# Substitutions in a minibinder against Ppro_1186

The target is the bacterial UPF0102 protein Ppro_1186.

Target sequence: MKRPGDGRQESPSSTARPDNRNTGSRGEEIATSFLGQQGYRILERNFRCKGGELDIVARAPGERSLVFVEVKTRRDRSYGPPQLAVTPFKQRQISKAALTWLSRNHLHDSQARFDVIAILLEDGGRHSIEHIVNAFELAY

Starting minibinder sequence: MSRSKYRIRVTYEGPGNEEVHMIYQGPLSGFPSEEAAERFRDEKFPRLLAELAGAPGLEVEIERID

Predicted complex (target, then binder):
């Protein structure tokens, strides 16, 4: 038995936004702009390989060290514990991708660190930024 | 139980009125003592603070992680 079309259906996701995945993309753009303002040089974004991916690869200002940045984005509300830590499984995925990136770029002897940038999107277009430097060590 | 670990939190208001927290944990996910964090702050932060000079609400605190 079919219902006649529900003419009162809302179509909130069909607004003129270019991409319904904009929350994560918005957070990554905020993080990239923030790093640029701090003098980081962005080398790569959204790198993917077997077993992992990297959100941002950058070089810290005044340093030779490479920085692999994981971006976490959420909205201004709490679902429970504020666990913004990167899980051990995710740390291994990021580590694999970082080693792959270093190998492909012939930088496997470089010093590297892993940072997390947490973006809290707030109503009214505001946001806050938490940048955790050296958030975890290379994981195997 | 291992000893307490420490981190450095820098807080300021960014140019778009965003609240910014920069957290420095040291090489092992936390400085092993308050003194280690203080030494890192004293060695590394003068340039950072010069770059942030004039930022509203600029504060630097050393806090215990656990």
């Amino acid at each position: 038995m079919k219902r006649p079309g529900d003419g009162r259906q809302e179509s909130p996701s069909s607004t003129a936004r270019p991409d319904n995945r904009n929350t994560g993309s918005r957070g990554e753009e905020i993080a990239t702009s923030f790093l640029g303002q701090q003098g980081y040089r962005i080398l790569e974004r959204n790198f993917r390989c077997k077993g992992g991916e990297l959100d941002i690869v950058a070089r810290a200002p005044g340093e030779r060290s490479l920085v692999f940045v994981e971006v976490k984005t959420r909205r201004d509300r709490s679902y429970g514990p504020p666990q913004l830590a990167v899980t051990p499984f995710k740390q291994r995925q990021i580590s694999k991708a970082a080693l792959t990136w270093l190998s492909r770029n012939h930088l496997h002897d470089s010093q590297a660190r892993f940072d997390v940038i947490a973006i809290l999107l707030e109503d009214g277009g505001r946001h806050s930024i938490e940048h955790i430097v050296n958030a975890f060590e290379l994981a195997y | 139980m291992s000893r307490s670990k420490y981190r450095i939190r820098v807080t300021y208001e960014g140019p778009g009125n965003e609240e910014v927290h920069m957290i420095y944990q040291g090489p092992l996910s936390g400085f092993p003592s308050e003194e280690a964090a203080e030494r890192f702050r004293d060695e590394k932060f003068p340039r950072l603070l010069a770059e942030l000079a004039g930022a509203p609400g600029l504060e630097v605190e050393i806090e215990r992680i656990d």

All structures here, and all verdicts on whether binding rises, falls or holds, are computed rather than measured.

## Round 1: p.Pro27Ala

The substitution p.Pro27Ala leaves predicted binding about the same. Pro27 sits in a binder loop and only grazes target Asn134 and Glu137, while alanine makes no steady contact. Elsewhere, binder Val20 gains packing against target Ile129. The proline ring appears to contribute little, and the starting design remains the incumbent, the best design so far and the base for the next substitution.

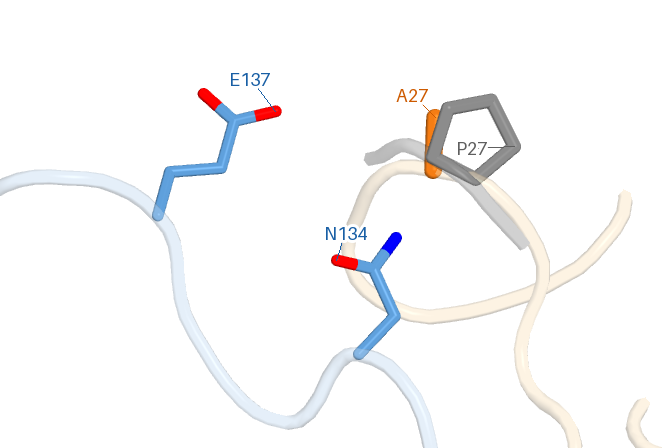
Close-up of p.Pro27Ala, with the old side chain in gray, the new one in orange, and target Asn134 and Glu137 in blue. The close-ups each come from a single predicted structure, whose polar contacts are dashed; the text follows the consensus of the predictions, so the two can differ.

## Round 2: p.Tyr12Phe

With p.Tyr12Phe, predicted affinity is essentially unchanged. Tyr12, on the binder's first strand, hydrogen-bonds to Gln38 in a target helix. Phenylalanine lacks the hydroxyl and only brushes target Phe34 and Gln38, while binder Pro15 and Val20 gain packing against target Gln37 and Ile129, respectively. Either the hydrogen bond is worth little or the new packing offsets its loss. The incumbent keeps tyrosine.

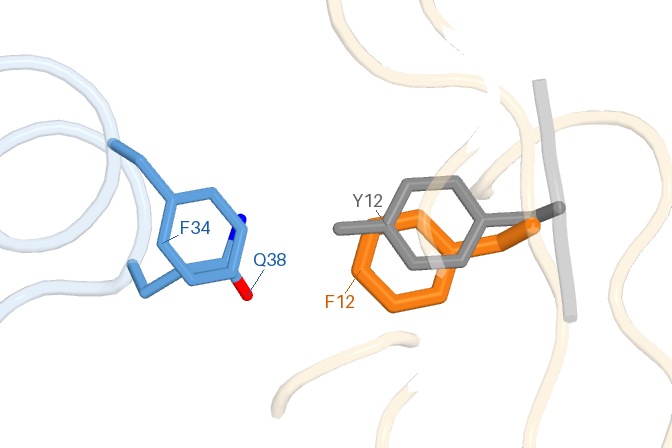
The substitution p.Tyr12Phe beside target Phe34 and Gln38.

## Round 3: p.Ile23Leu/p.Tyr24Phe/p.Pro27Gln

Combining p.Ile23Leu/p.Tyr24Phe/p.Pro27Gln brings a large predicted loss. In the incumbent's second strand, Ile23 packs against target Glu130 and Ile132 and shares backbone hydrogen bonds with His131 and Val133, as neighbouring strands do in a sheet. Binder Tyr24 also rests against target Val133. The variant cannot be placed reliably on the target and is dropped. Leucine favors strands less than isoleucine does and may loosen the pairing, but the three effects cannot be separated.

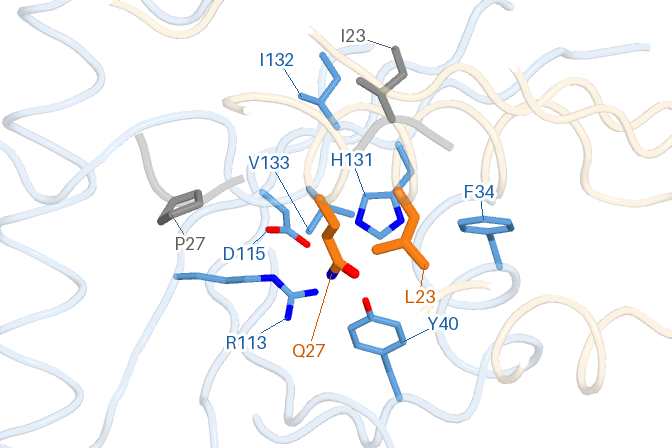
The substitutions p.Ile23Leu/p.Pro27Gln laid onto the earlier design's pose, with target residues including His131, Ile132 and Val133.

## Round 4: p.Glu19Leu

The modelled interaction holds steady under p.Glu19Leu. At this position in the binder's second strand, both residues make a backbone hydrogen bond with target Ile129. A main-chain contact can survive very different side chains, which probably explains why trading a charge for a hydrocarbon matters so little. Glu19 stays.

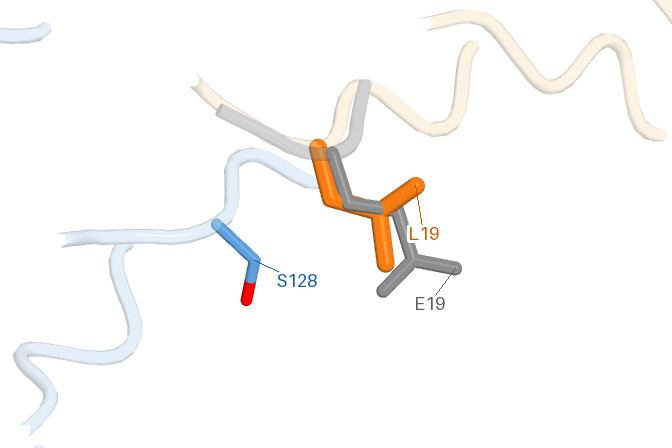
Close-up of p.Glu19Leu with target Ser128.

## Round 5: p.Asn17Trp

Predicted binding is far weaker with p.Asn17Trp. Asn17, early in the binder's second strand, has no steady target contact, and the variant has no trustworthy bound arrangement, so contacts do not explain the result. One possibility is that asparagine supports a local backbone shape that bulky tryptophan cannot. The incumbent stands.

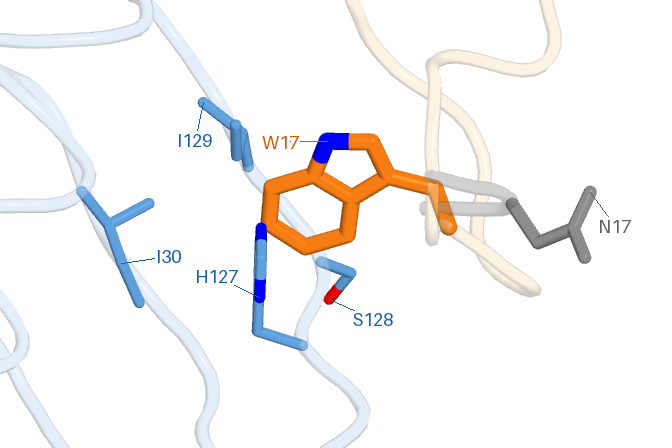
The substitution p.Asn17Trp laid onto the earlier design's pose, with target Ile30, His127, Ser128 and Ile129.

## Round 6: p.Met22Ile

The substitution p.Met22Ile yields a predicted gain. Both methionine and isoleucine reach from the binder's second strand to pack against Phe34 in a target helix, so the partner is unchanged. Isoleucine branches close to the backbone, is less flexible and suits a strand, so it may offer the aromatic ring a better-ordered hydrophobic surface. This variant becomes the incumbent.

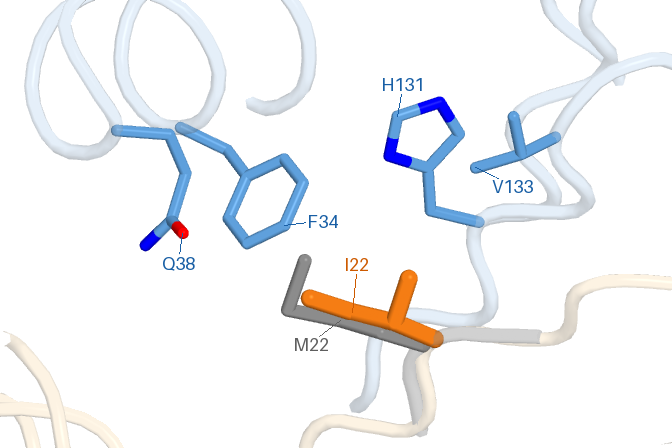
Close-up of p.Met22Ile among target Phe34, Gln38, His131 and Val133.

## Round 7: p.Glu19Lys/p.Val20Ala/p.Pro27Val

Under p.Glu19Lys/p.Val20Ala/p.Pro27Val, the modelled interaction gets much weaker. Beforehand, binder Glu19 pairs with the backbone of target Ile129, Val20 packs against target Phe34, and Pro27 skims a target loop. Afterwards, no dependable complex emerges. Shrinking Val20 plausibly removes useful hydrophobic packing, although the charge reversal or the loop change could also be responsible. None is kept.

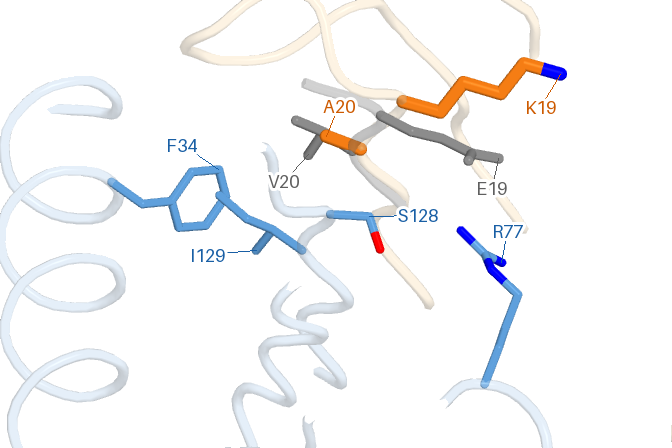
The substitutions p.Glu19Lys/p.Val20Ala laid onto the earlier design's pose, with target Phe34, Arg77, Ser128 and Ile129.

## Round 8: p.Gln25Ile

Predicted affinity is far lower with p.Gln25Ile. Gln25 lies in the loop just after the binder's second strand and packs against target Ile132. With isoleucine, the binder's placement becomes uncertain. A hydrophobic neighbour does not guarantee that a hydrophobic replacement will fit, and the branched side chain may suit this loop's shape poorly. The incumbent retains glutamine.

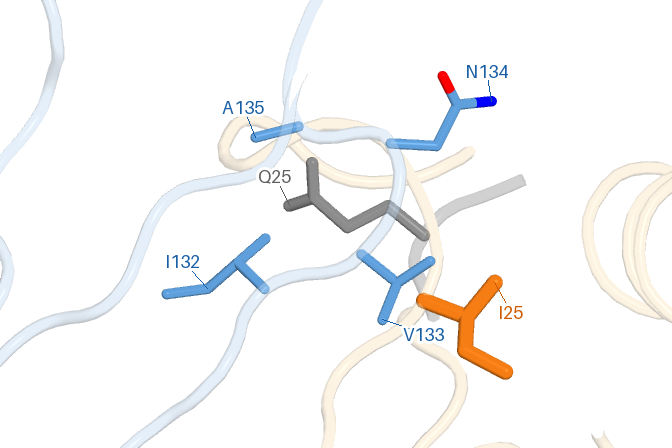
Close-up of p.Gln25Ile with target Ile132, Val133, Asn134 and Ala135.

## Round 9: p.Glu13Ile/p.His21Asn/p.Glu51Pro

Together, p.Glu13Ile/p.His21Asn/p.Glu51Pro make predicted binding stronger. Binder position 13, on the first strand, has no steady target contact before or after. Asn21 does what histidine did, pairing with the backbone of target Ile129 and His131 and packing against Glu130. In the binder's helix, Pro51 lightly touches target Gln38, where glutamate made no steady contact.

These nearly unchanged contacts do not explain the gain. Removing two negative charges or adjusting the binder's fold might help, but no single substitution can take the credit. All three enter the incumbent.

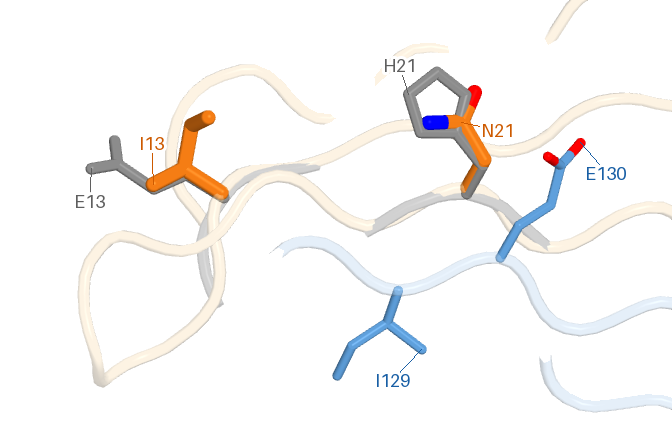
The substitutions p.Glu13Ile/p.His21Asn with target Ile129 and Glu130.

## Round 10: p.Asn21Trp

A predicted loss follows p.Asn21Trp. Tryptophan preserves the backbone bonds to target Ile129 and His131 and still packs against Glu130. Its binder neighbours, however, are affected: Arg9 loses its salt bridge to target Glu130, and Ile23 stops packing against that residue. The large ring probably crowds them away, so a substitution can keep its own contacts while costing others. Asn21 stays.

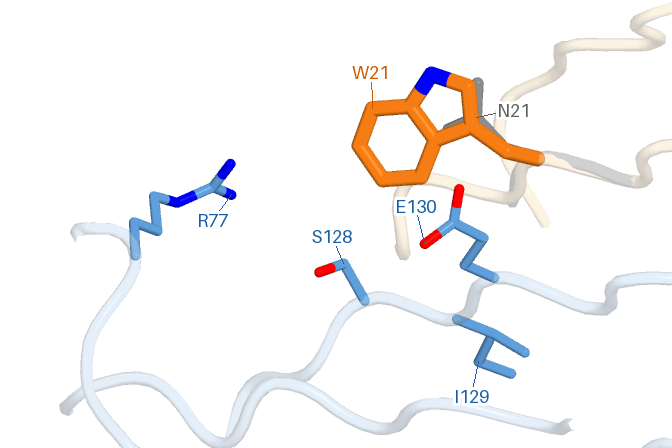
Close-up of p.Asn21Trp with target Arg77, Ser128, Ile129 and Glu130.

## Round 11: p.Glu18Tyr

With p.Glu18Tyr, predicted affinity is lower. Glu18, on the binder's second strand, packs against target His127, and tyrosine keeps that contact while also reaching Ile129. The added packing does not account for a loss. Glutamate may be the better electrostatic partner for the histidine's surroundings, though no salt bridge is seen. The incumbent is unchanged.

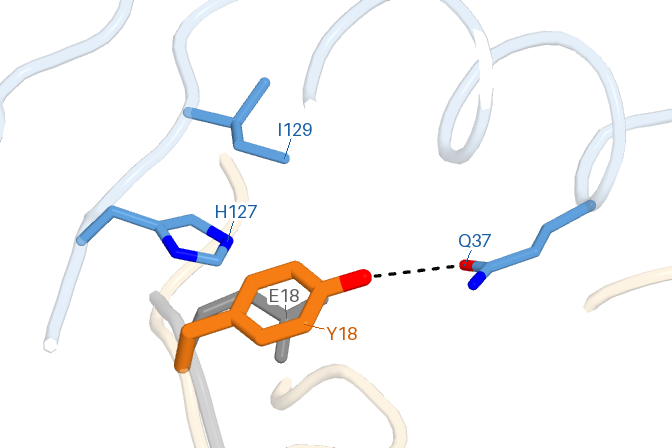
The substitution p.Glu18Tyr beside target Gln37, His127 and Ile129.

## Round 12: p.Tyr12Ala/p.Glu18Phe/p.Asn21Arg

The set p.Tyr12Ala/p.Glu18Phe/p.Asn21Arg makes the modelled interaction far weaker. Ala12 gives up the hydrogen bond to target Gln38, against which binder Pro51 now packs. Phe18 contacts target His127 and Ile129, while binder Val20 loses the Ile129 packing it has in the incumbent. Arg21 keeps the backbone pairing and forms a salt bridge with target Glu130, but binder Arg9 loses its own. The new contacts thus seem to displace existing ones. Blame cannot be divided among the three, and all are discarded.

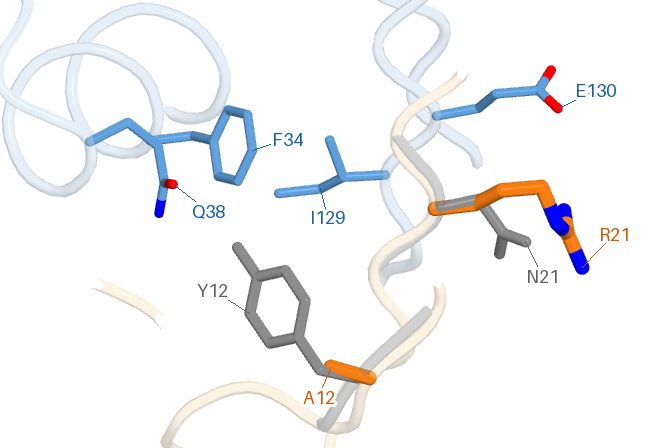
Close-up of p.Tyr12Ala/p.Asn21Arg with target Phe34, Gln38, Ile129 and Glu130.

## Round 13: p.Glu19Gln

Predicted binding stays level with p.Glu19Gln. The backbone hydrogen bond to target Ile129 persists, although binder Val20 no longer packs against that residue. As with leucine in round 4, position 19 appears to work mainly through its backbone. The incumbent keeps glutamate.

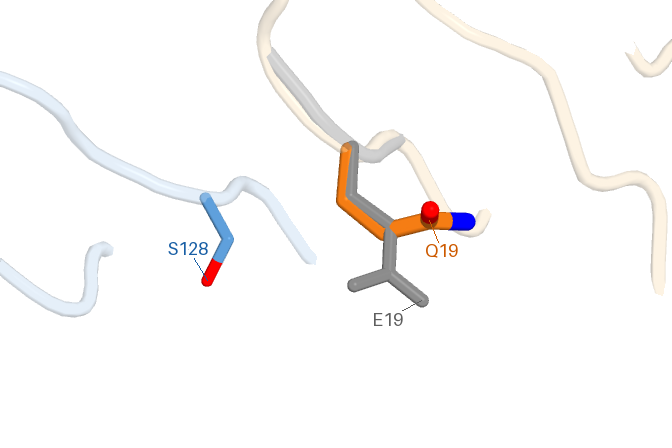
The substitution p.Glu19Gln next to target Ser128.

## Round 14: p.Val20Leu

For p.Val20Leu, the result is a large predicted loss. Binder Val20 packs against both target Phe34 and Ile129, bridging a helix and a strand, whereas the leucine variant finds no convincing position on the target. Leucine is only one carbon larger but branches farther from the backbone, which suggests a site sensitive to shape as well as hydrophobicity. Valine is retained.

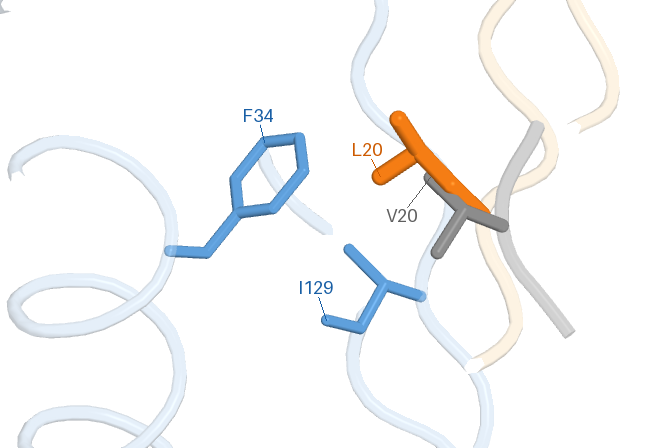
The substitution p.Val20Leu laid onto the earlier design's pose, with target Phe34 and Ile129.

## Round 15: p.Glu18Tyr/p.Gln25Pro/p.Pro27Asn

Predicted affinity is much lower after p.Glu18Tyr/p.Gln25Pro/p.Pro27Asn. Tyr18 packs against target His127 and Ile129 and hydrogen-bonds to Gln37. Pro25 loses glutamine's packing against target Ile132 and merely grazes Val133 and Asn134. Binder Asn27 hydrogen-bonds to the backbone of target Asn134 and packs against Ala135, and binder Gly26 gains a backbone bond with target Val133.

Against these additions, binder Val20 and Ile23 lose their packing with target Ile129 and Glu130, respectively. New loop bonds may come at the expense of fit along the strand. Tyr18 is unfavorable alone, but its share here is unknown. The incumbent stands.

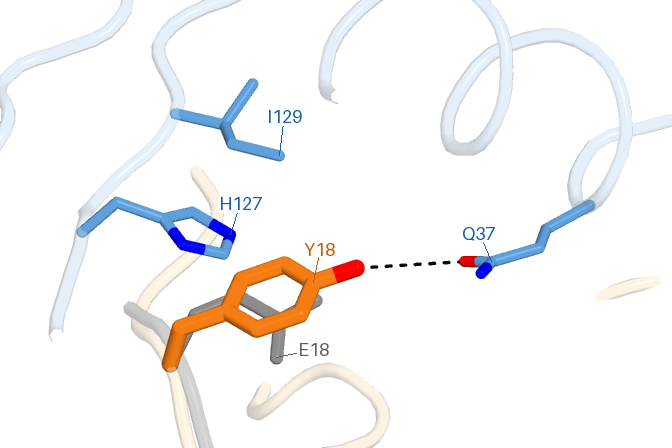
Close-up of p.Glu18Tyr with target Gln37, His127 and Ile129.

## Round 16: p.Leu28Ala

The modelled interaction gets stronger with p.Leu28Ala. In the binder's loop, Leu28 makes a hydrogen bond through its backbone to target Glu137. Alanine keeps it and adds packing against target Phe136 and Glu137, while binder Gln25 regains the hydrogen bond to the backbone of target Asn134 seen in the starting design. The smaller side chain probably lets the two loops settle closer. The variant takes over as the incumbent.

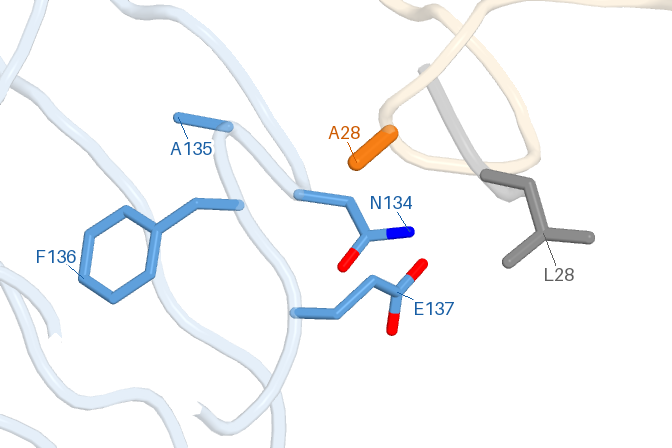
The substitution p.Leu28Ala with target Asn134, Ala135, Phe136 and Glu137.

## Round 17: p.Tyr12Leu

With p.Tyr12Leu, predicted binding is weaker. Leucine loses the hydrogen bond to target Gln38 and has no steady target contact, although binder Pro51 gains packing against Gln38. Since phenylalanine is tolerated in round 2, albeit in an earlier design, the aromatic ring may matter more than the hydroxyl. Tyr12 stays.

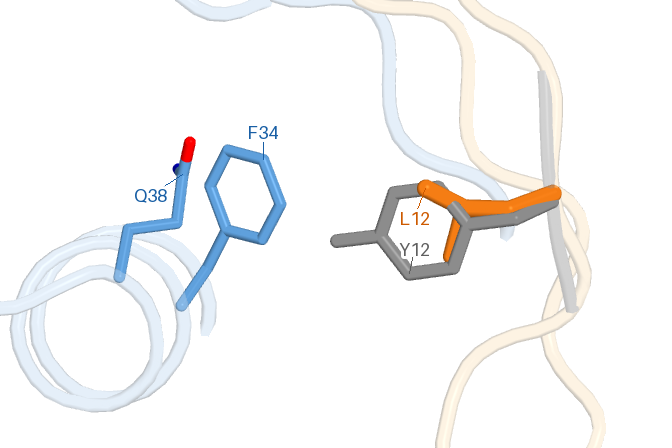
Close-up of p.Tyr12Leu with target Phe34 and Gln38.

## Round 18: p.Arg9Phe/p.Pro15Lys/p.Val20Gln

The combination p.Arg9Phe/p.Pro15Lys/p.Val20Gln produces a large predicted loss. In the incumbent, first-strand Arg9 forms the salt bridge with target Glu130, loop residue Pro15 brushes target Gln37, and Val20 packs against target Phe34 and Ile129. The variant's binding arrangement is unresolved. Phenylalanine cannot form a salt bridge, and glutamine brings a polar group to a hydrophobic site, but neither cause is isolated from the loop change. None is carried forward.

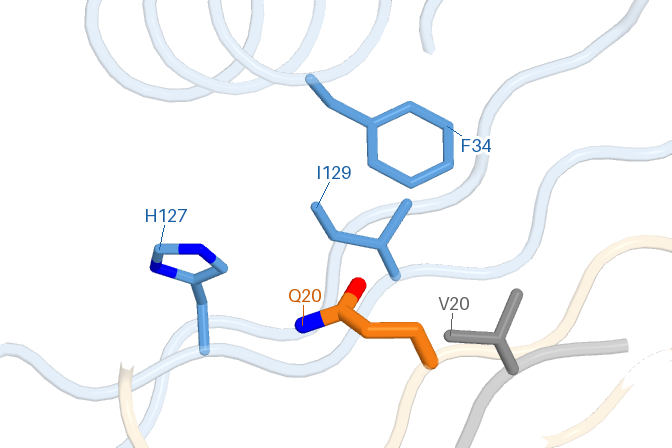
The substitution p.Val20Gln laid onto the earlier design's pose, with target Phe34, His127 and Ile129.

## The final design

The best design overall is the incumbent from round 16, carrying p.Glu13Ile/p.His21Asn/p.Met22Ile/p.Leu28Ala/p.Glu51Pro. Its predicted binding is far stronger than that of the starting design, and its interface is modelled with confidence.

Final sequence: MSRSKYRIRVTYIGPGNEEVNIIYQGPASGFPSEEAAERFRDEKFPRLLAPLAGAPGLEVEIERID

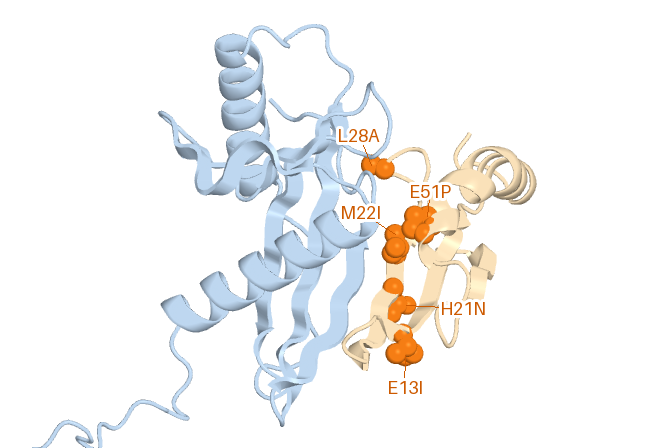
The whole final complex, with the target in pale blue, the binder in pale orange, and side chains that differ from the start as orange spheres.

## What this target wants from a binder

The predictions favor a binder strand whose positions 19, 21 and 23 pair with the backbone of target Ile129, His131 and Val133. Along it, they favor hydrophobic side chains that branch near the backbone: Val20 against target Phe34 and Ile129, Ile22 against Phe34 and His131, and, less certainly, Ile23 against Glu130 and Ile132. Binder position 19 tolerates leucine or glutamine, whereas position 21 seems best kept compact, leaving room for Arg9 to reach target Glu130.

Around this strand, the favored binder has an aromatic residue at 12 near target Gln38, glutamate at 18 beside target His127, and Tyr24 against target Val133. In its loop, Gln25 and Gly26 hydrogen-bond to target Asn134, and a small residue at 28 fits against target Phe136 and Glu137.

The predictions disfavor large aromatics at binder positions 17, 18 and 21, leucine at 12 or 20, and isoleucine at 25. They also caution against adding contacts that displace those already holding the strand in place.